Recognition of a Rap1a immunity protein domain by a helical minibinder

A surface that mixes exposed hydrocarbon with charged side chains and open backbone poses a threefold problem. A partner must cover the nonpolar patches, accommodate the charges beside them, and replace the hydrogen bonds of the water it displaces. The site studied here, on a Rap1a immunity protein domain-containing protein from an unclassified Polynucleobacter, was of this kind: a helical face bearing leucines, lysines and glutamates lay beside a loop containing prolines and a phenylalanine.

The target sequence was: MKIIHIFSGLLMLLASQAAFSSMTVSNFENKSKTQSVDTYVLGLASGLNAANNALASNESTPLFCFPPFLKLSIANYKEIITLGIKDVSTNKLERQSLDIDPILLKKLIELYPCGYN

The starting design, a minibinder of 78 residues, was: MSEAARRVLESFTPAQRELLKRFLRRYLEAVARGEDTKDPGRNVLAFFSGHLPIRDGEPLSPENARVIAEVSEAVLAE

In silico complex, binder last:
Amino acid sequence: MKIIHIFSGLLMLLASQAAFSSMTVSNFENKSKTQSVDTYVLGLASGLNAANNALASNESTPLFCFPPFLKLSIANYKEIITLGIKDVSTNKLERQSLDIDPILLKKLIELYPCGYN
Amino acid sequence: MSEAARRVLESFTPAQRELLKRFLRRYLEAVARGEDTKDPGRNVLAFFSGHLPIRDGEPLSPENARVIAEVSEAVLAE
């Protein structure tokens, strides 16, 4: 009896740890219309923008540079992620477990390069 | 296509041209549906802000409008 309760508690702890995983390409592609994907993408983009702005404020070169006028929506960021996924691999099994976080960042750097310095 | 438009178009990478095409489609869809075009329009103009002397909220010169139209037509045709 006590061993079963310990296993049940351990399984719930493992499931809780899985809830902190970053979003994979598979999750992004399969759940693309859900609020959970939208919320994740908004948080990711907000965090990348904040980090990028902190670099600029600390006299470091930012990683990407948005031009004036730009008003990216969540849908626009999802399009950018989709373009970045295409660049990573055409092998579905190879890309499924990759995190979208570095894919978005790398694509933002490609699409919105800063001036040479 | 004018030389100015060709220079702007050639300055874009293939990835930038693909994103510009997607943003142009969103703008045109908003126009066709009678929806607010402010943000879709700004996202299109952002591609040109480093190549043409344009400012937010100011009307485009005829020359700049022609360049944007020519580049946009070329990108949509790809």
């Amino acid at each position: 009896m006590k061993i079963i309760h310990i296993f049940s508690g351990l399984l719930m702890l493992l499931a809780s740890q899985a809830a902190f995983s970053s979003m994979t390409v598979s999750n992004f592609e399969n759940k693309s219309k859900t609020q959970s994907v939208d919320t994740y993408v908004l948080g990711l983009a907000s965090g990348l923008n904040a980090a990028n702005n902190a670099l600029a404020s600390n006299e470091s070169t930012p990683l990407f540079c948005f031009p004036p006028f730009l008003k990216l929506s969540i849908a626009n960021y999802k399009e950018i992620i989709t373009l970045g996924i295409k660049d990573v691999s055409t092998n579905k099994l190879e890309r499924q477990s990759l995190d979208i976080d570095p894919i978005l960042l790398k694509k933002l750097i490609e699409l919105y390069p800063c001036g040479y310095n | 296509m004018s030389e100015a438009a060709r220079r702007v178009l050639e300055s874009f990478t293939p990835a930038q041209r693909e994103l510009l095409k997607r943003f142009l489609r969103r703008y045109l869809e908003a126009v066709a549906r009678g929806e607010d075009t402010k943000d879709p329009g700004r996202n299109v103009l952002a591609f040109f802000s480093g190549h043409l002397p344009i400012r937010d909220g100011e009307p485009l010169s005829p020359e700049n409008a022609r360049v944007i139209a020519e580049v946009s037509e070329a990108v949509l045709a790809e």

All structures were computed, and each mutation's effect was judged from the predicted interface rather than measured.

In the starting model, helix 2 of the binder lay against the helical face. Its Leu19 packed against target Ile80, Leu83 and Leu111, its Gln16 hydrogen-bonded to the backbone of Leu111, and its Arg26 formed a salt bridge with Glu79. Helix 3 and the following loop met the target loop around Phe69, Leu70 and Lys71. A script chose the mutations, and each mutant was made from and compared with the best design so far, the current lead.

1. Changing binder arginine 42 to valine was predicted to destabilize the complex severely. From helix 3, Arg42 had rested against target Phe69, whereas the mutant could not be placed on the target with confidence. Arginine can lay its long chain and flat guanidinium group against an aromatic ring, and the short, branched valine probably lacked the reach to do likewise.

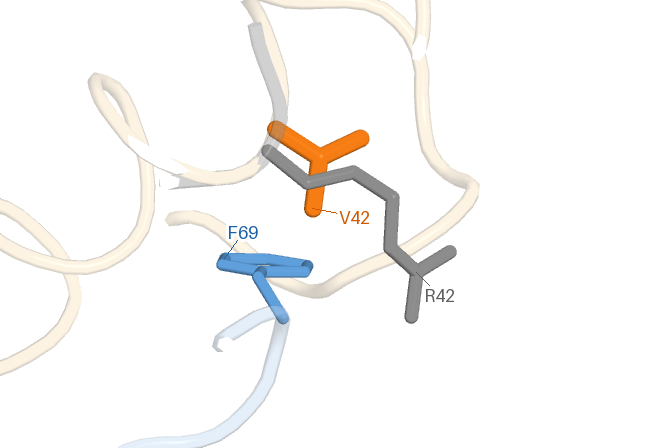
Arginine 42 to valine, overlaid on the earlier design's pose near target Phe69, with the old side chain in gray, the new one in orange and target residues in blue. The close-ups each come from a single predicted structure, whose polar contacts are dashed; the description keeps to bonds found in a majority of the models.

2. The mutation of arginine 55 to isoleucine was predicted to be neutral. Both side chains, projecting from a binder loop, only grazed target Phe69. Exchanging a charge for hydrocarbon apparently mattered little at this margin of the site, and the starting design remained the current lead.

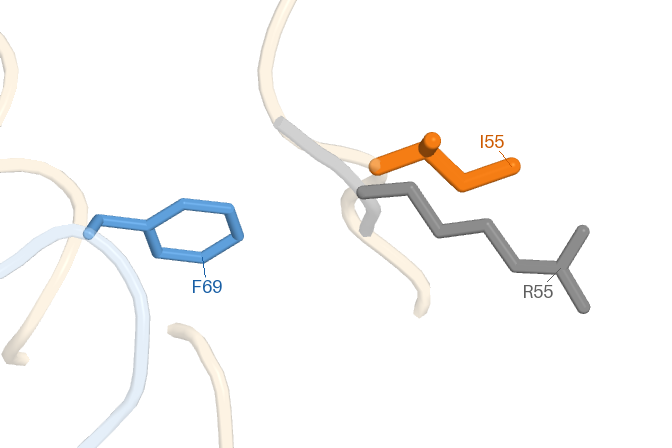
Arginine 55 to isoleucine, with target Phe69.

3. A mutant combining glycine 41 to arginine with alanine 46 to serine was more likely to bind, by the model, and became the current lead. Both positions lay in helix 3. Residue 41 had no persistent target contact before or after, and Ser46 sat against target Leu70 as alanine had. The gains appeared elsewhere, with binder Leu19 reaching target Tyr112, binder Phe23 reaching Leu70, and binder Arg42 reaching Lys71. This suggested a closer seating of the binder, although the comparison could not assign it to either mutation.

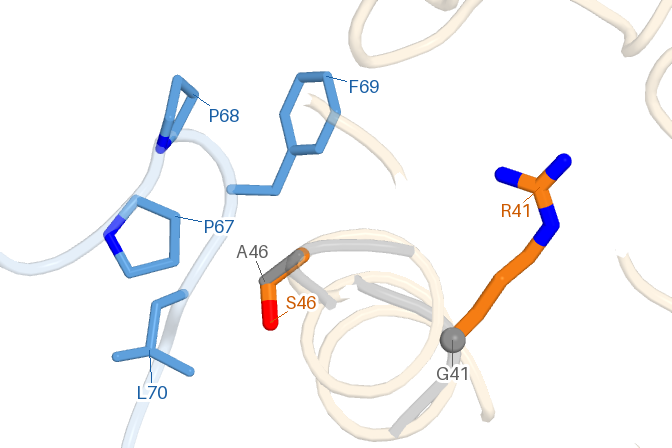
Alanine 46 to serine and glycine 41 to arginine, with target Pro67, Pro68, Phe69 and Leu70.

4. Mutating alanine 15 to leucine was predicted to stabilize the complex. In helix 2, alanine had touched only target Glu110, while leucine packed against target Leu83, Lys107 and Leu111. The larger side chain plausibly extended the hydrophobic patch by covering two leucines and the aliphatic stem of a lysine. Binder Leu19 lost its contact with target Tyr112, but the trade appeared favorable, and Leu15 joined Arg41 and Ser46 in the current lead.

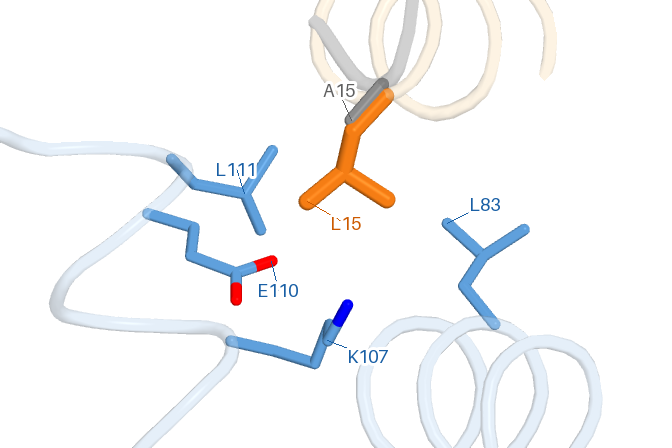
Alanine 15 to leucine, with target Leu83, Lys107, Glu110 and Leu111.

5. The reversion of serine 46 to alanine was predicted to be strongly deleterious. Serine had contacted target Phe69 and Leu70, whereas alanine contacted Pro67 and Leu70. Binder Phe23 also lost target Leu70, while binder Leu15 gained Glu110. This single change indicated that the serine mattered in its own right, at least with Arg41 and Leu15 present. Its hydroxyl may have helped position helix 3 along the target loop, although no hydrogen bond from it to the target was seen.

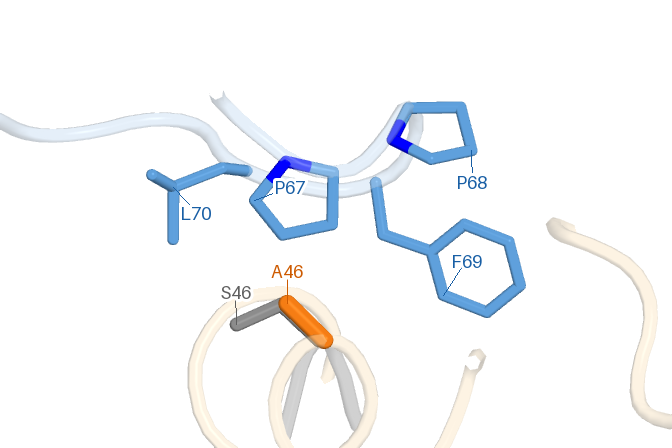
Serine 46 to alanine, with target Pro67, Pro68, Phe69 and Leu70.

6. Changing leucine 15 to aspartate made the design less likely to bind, by the model. Aspartate formed a salt bridge with target Lys107, but gave up the leucine's packing and brought a negative charge close to target Asp87 and Glu110. Binder Arg22 also lost contact with target Leu83. The ion pair probably could not repay both the repulsion and the uncovered nonpolar surface.

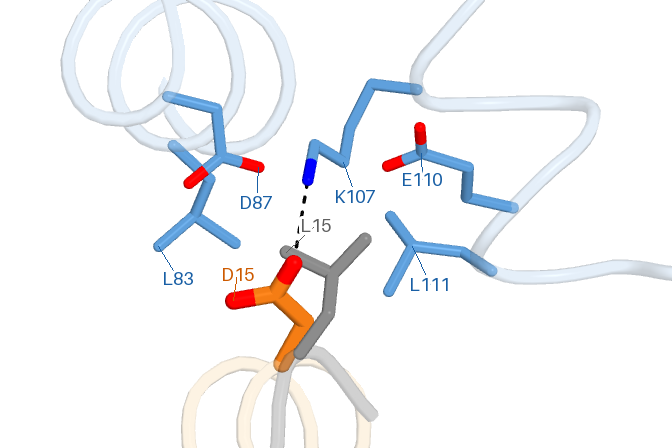
Leucine 15 to aspartate, with target Leu83, Asp87, Lys107, Glu110 and Leu111.

7. Arginine 42 to valine, now made in the current lead, was again predicted to destabilize the complex greatly. In this background the arginine had hydrogen-bonded to the backbone of target Phe69 and lain against both Phe69 and Lys71. The mutant had no reliable binding mode, consistent with a valine side chain being unable to donate that bond or span those residues.

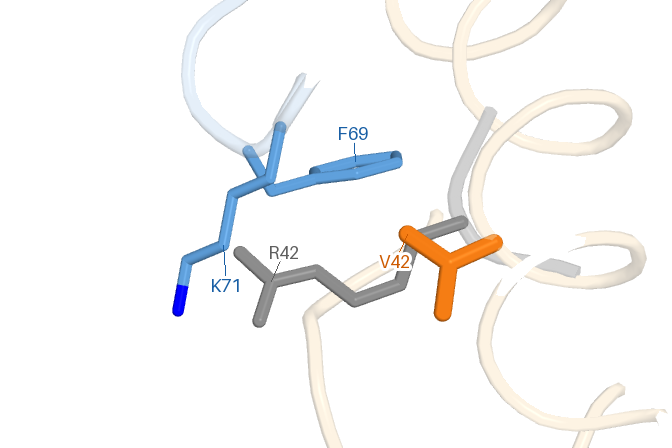
Arginine 42 to valine, with target Phe69 and Lys71.

8. Together, leucine 15 to tyrosine and serine 49 to methionine were predicted to be highly deleterious. Leu15 had occupied the patch around target Leu83 and Leu111, and Ser49, in helix 3, had fitted against target Pro68 and Phe69. No convincing complex emerged for the mutant. Both replacements added bulk at existing contacts, so crowding at either could have been responsible.

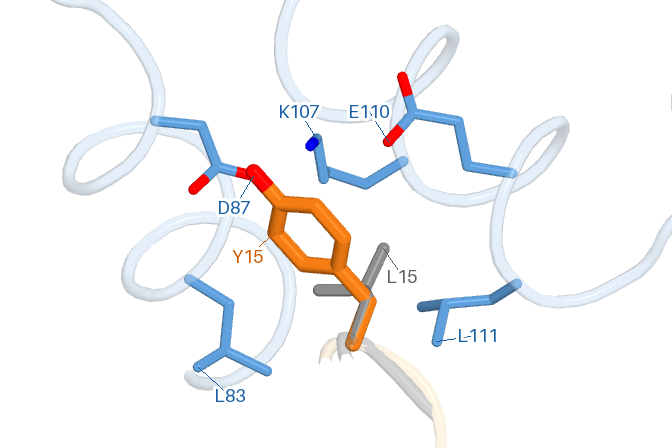
Leucine 15 to tyrosine, overlaid on the earlier pose, with target Leu83, Lys107 and Leu111 among the residues drawn.

9. The serine 46 to valine mutant was far less likely to bind, by the model. Serine had nestled against target Phe69 and Leu70, but with valine the binder's placement became uncertain. A branched side chain may have been too wide for this close approach. Since alanine had also fared badly, the position seemed to favor polarity as well as small size.

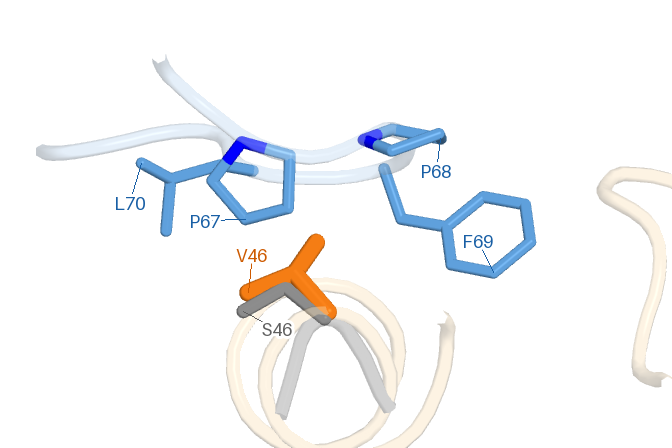
Serine 46 to valine, overlaid on the earlier pose beside target Pro67 through Leu70.

10. Pairing arginine 22 to tyrosine with arginine 42 to glutamate was predicted to destabilize the complex severely. In helix 2, Arg22 had packed against target Glu79 and Leu83, near the like charge of Lys86. Tyrosine would have removed that repulsion, but the glutamate side chain could not donate the hydrogen bond that Arg42 had made to target Phe69, and no dependable arrangement was found. The earlier valine mutants made position 42 the likelier cause, leaving the tyrosine's own effect unknown.

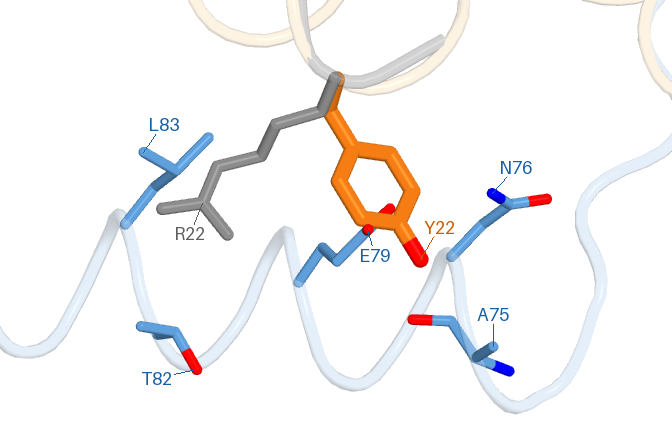
Arginine 22 to tyrosine, overlaid on the earlier pose, with target Ala75, Asn76, Glu79, Thr82 and Leu83.

11. Mutating aspartate 56 to threonine left the predicted likelihood of binding essentially unchanged. This loop aspartate had leaned on target Phe69. Threonine merely brushed it, while binder Leu45 came into fuller contact with the same residue. One contact may have compensated for the other, and the mutation was not retained.

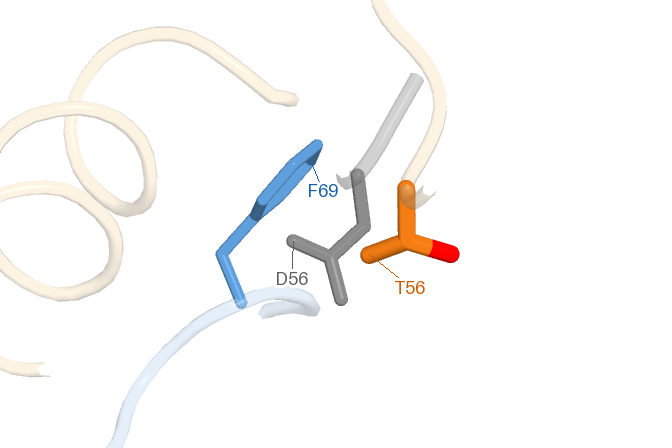
Aspartate 56 to threonine, with target Phe69.

12. For aspartate 39 to leucine, the prediction was a strongly deleterious effect. Both residues, in helix 3, packed against target Lys71, but binder Asn43 lost its own packing on that lysine, while binder Leu45 gained contact with target Phe69. Although no salt bridge had been seen, a carboxylate may have suited the lysine's surroundings and helped keep it beside Asn43 in a way that leucine could not.

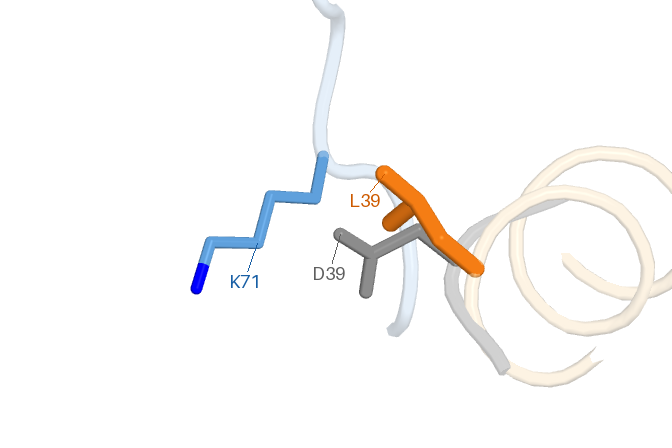
Aspartate 39 to leucine, with target Lys71.

13. Changing leucine 15 to lysine made binding much less likely, by the model. The packing against target Leu83, Lys107 and Leu111 gave way to a poorly defined complex. Lysine might have paired with nearby target Asp87 or Glu110, but it also brought a positive charge toward Lys107 and the two leucines. Taken with the aspartate mutant, this suggested that the patch preferred hydrocarbon to a charge of either sign.

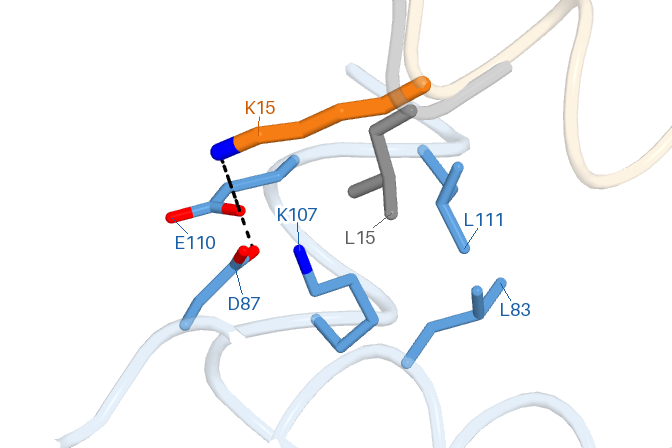
Leucine 15 to lysine, with target Leu83, Asp87, Lys107, Glu110 and Leu111.

14. The mutation of leucine 45 to valine was predicted to destabilize the complex greatly. Leu45 had made only glancing contact with target Phe69, yet the mutant could not be docked reliably. The contacts did not explain this. Valine's lower helix propensity, or altered packing within the binder, may have disturbed helix 3.

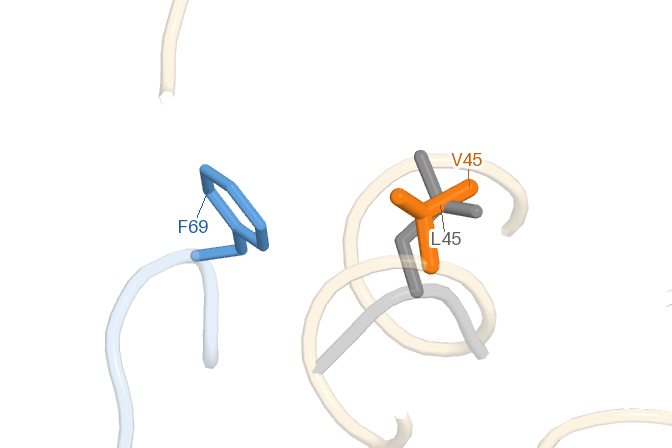
Leucine 45 to valine, overlaid on the earlier pose near target Phe69.

15. A mutant carrying asparagine 43 to glycine and arginine 55 to glycine was far less likely to bind, by the model. From helix 3, Asn43 had packed against target Lys71 and hydrogen-bonded both to its backbone and to target Asn76, whereas Arg55 had only skimmed Phe69. The mutant had no well-defined position on the target. Loss of the asparagine's bonds was the more plausible cause, since position 55 had tolerated isoleucine, but either glycine could also have loosened the binder's backbone.

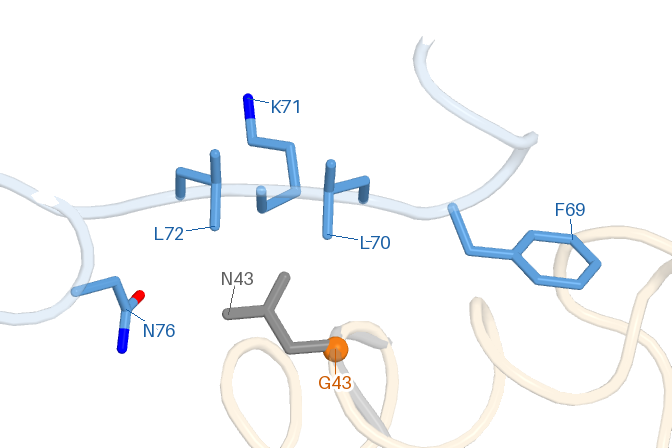
Asparagine 43 to glycine, overlaid on the earlier pose, with target Phe69 through Leu72 and Asn76.

16. The combination of leucine 15 to lysine and asparagine 43 to isoleucine was predicted to be severely deleterious. It replaced both the hydrophobic contact at target Leu83 and Leu111 and the amide that bonded to Lys71 and Asn76, and no trustworthy complex resulted. Because Lys15 alone had been very damaging, nothing separate could be concluded about the isoleucine.

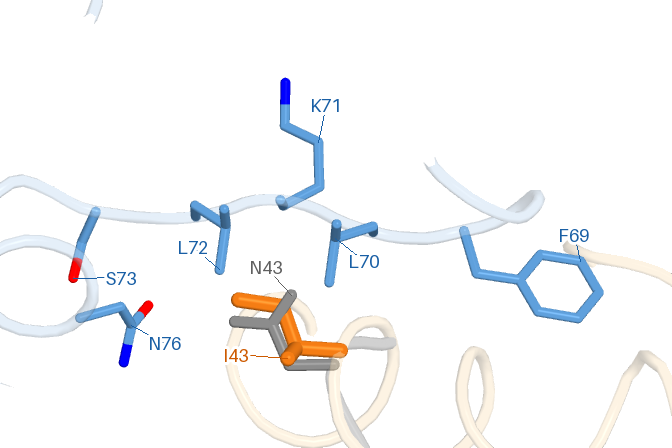
Asparagine 43 to isoleucine, overlaid on the earlier pose, with target Phe69 through Ser73 and Asn76.

17. Changing glutamate 29 to aspartate was predicted to stabilize the complex greatly, and this mutant became the current lead. Neither residue, in helix 2, made a lasting contact with the target, so the interface offered no explanation. The mutation kept the charge and removed one methylene group. It may have adjusted interactions within the binder, but this remained conjecture.

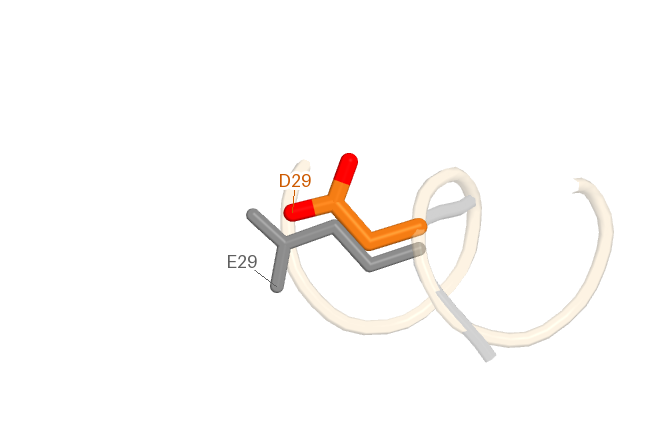
Glutamate 29 to aspartate, with no target residue near enough to be drawn.

18. Introducing glutamine 16 to methionine together with asparagine 43 to histidine made the design much less likely to bind, by the model. Gln16 had packed against target Leu111 and bonded to its backbone, while Asn43 had bonded to target Lys71 and Asn76. The mutant's orientation on the target was unresolved. Methionine lacks the amide's hydrogen-bond donor, and histidine presents its polar atoms on a bulkier ring, so either or both could have been at fault.

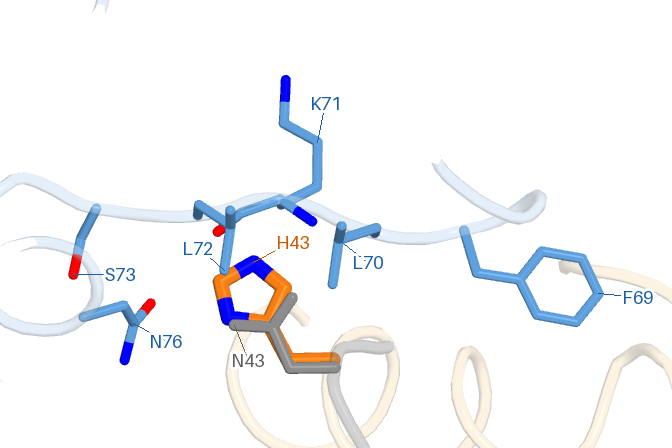
Asparagine 43 to histidine, overlaid on the earlier pose, with target Phe69 through Ser73 and Asn76.

The best design overall was mutant 17, which carried alanine 15 to leucine, glutamate 29 to aspartate, glycine 41 to arginine and alanine 46 to serine. Its interface was predicted with confidence, and by the model it was far more likely to bind than the starting design.

Its sequence was: MSEAARRVLESFTPLQRELLKRFLRRYLDAVARGEDTKDPRRNVLSFFSGHLPIRDGEPLSPENARVIAEVSEAVLAE

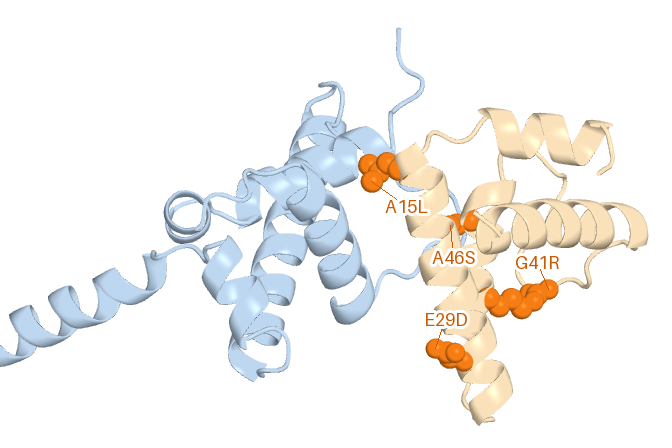
The whole final complex, with the target in pale blue, the binder in pale orange and the side chains that differ from the start as orange spheres.

On the target's helical face, the predictions favored an aliphatic center with polar edges. Binder Leu15 and Leu19 covered the patch around target Leu83 and Leu111, and leucine at 15 was preferred to alanine, aspartate or lysine. Around them, binder Gln16 bonded to target backbone, Phe23 met target Leu70 and Leu72, and Arg26 paired with target Glu79, although none of these three, nor Leu19, was tested alone.

Along the target loop, the predictions favored polar side chains of particular lengths: a long donor at binder position 42 for the backbone of Phe69, a small hydroxyl at 46 beside Leu70, and aspartate at 39 beside Lys71. The amide of binder Asn43 probably belonged with them, though it was changed only in double mutants. Binder loop positions 55 and 56 each tolerated a substitution. The changes to avoid were a charge at 15, leucine at 39, alanine at 46, and valine at 42, 45 or 46. Finally, the strong predicted preferences for Asp29 and Leu45 suggested that a binder for this site also depended on residues that made little or no contact with it.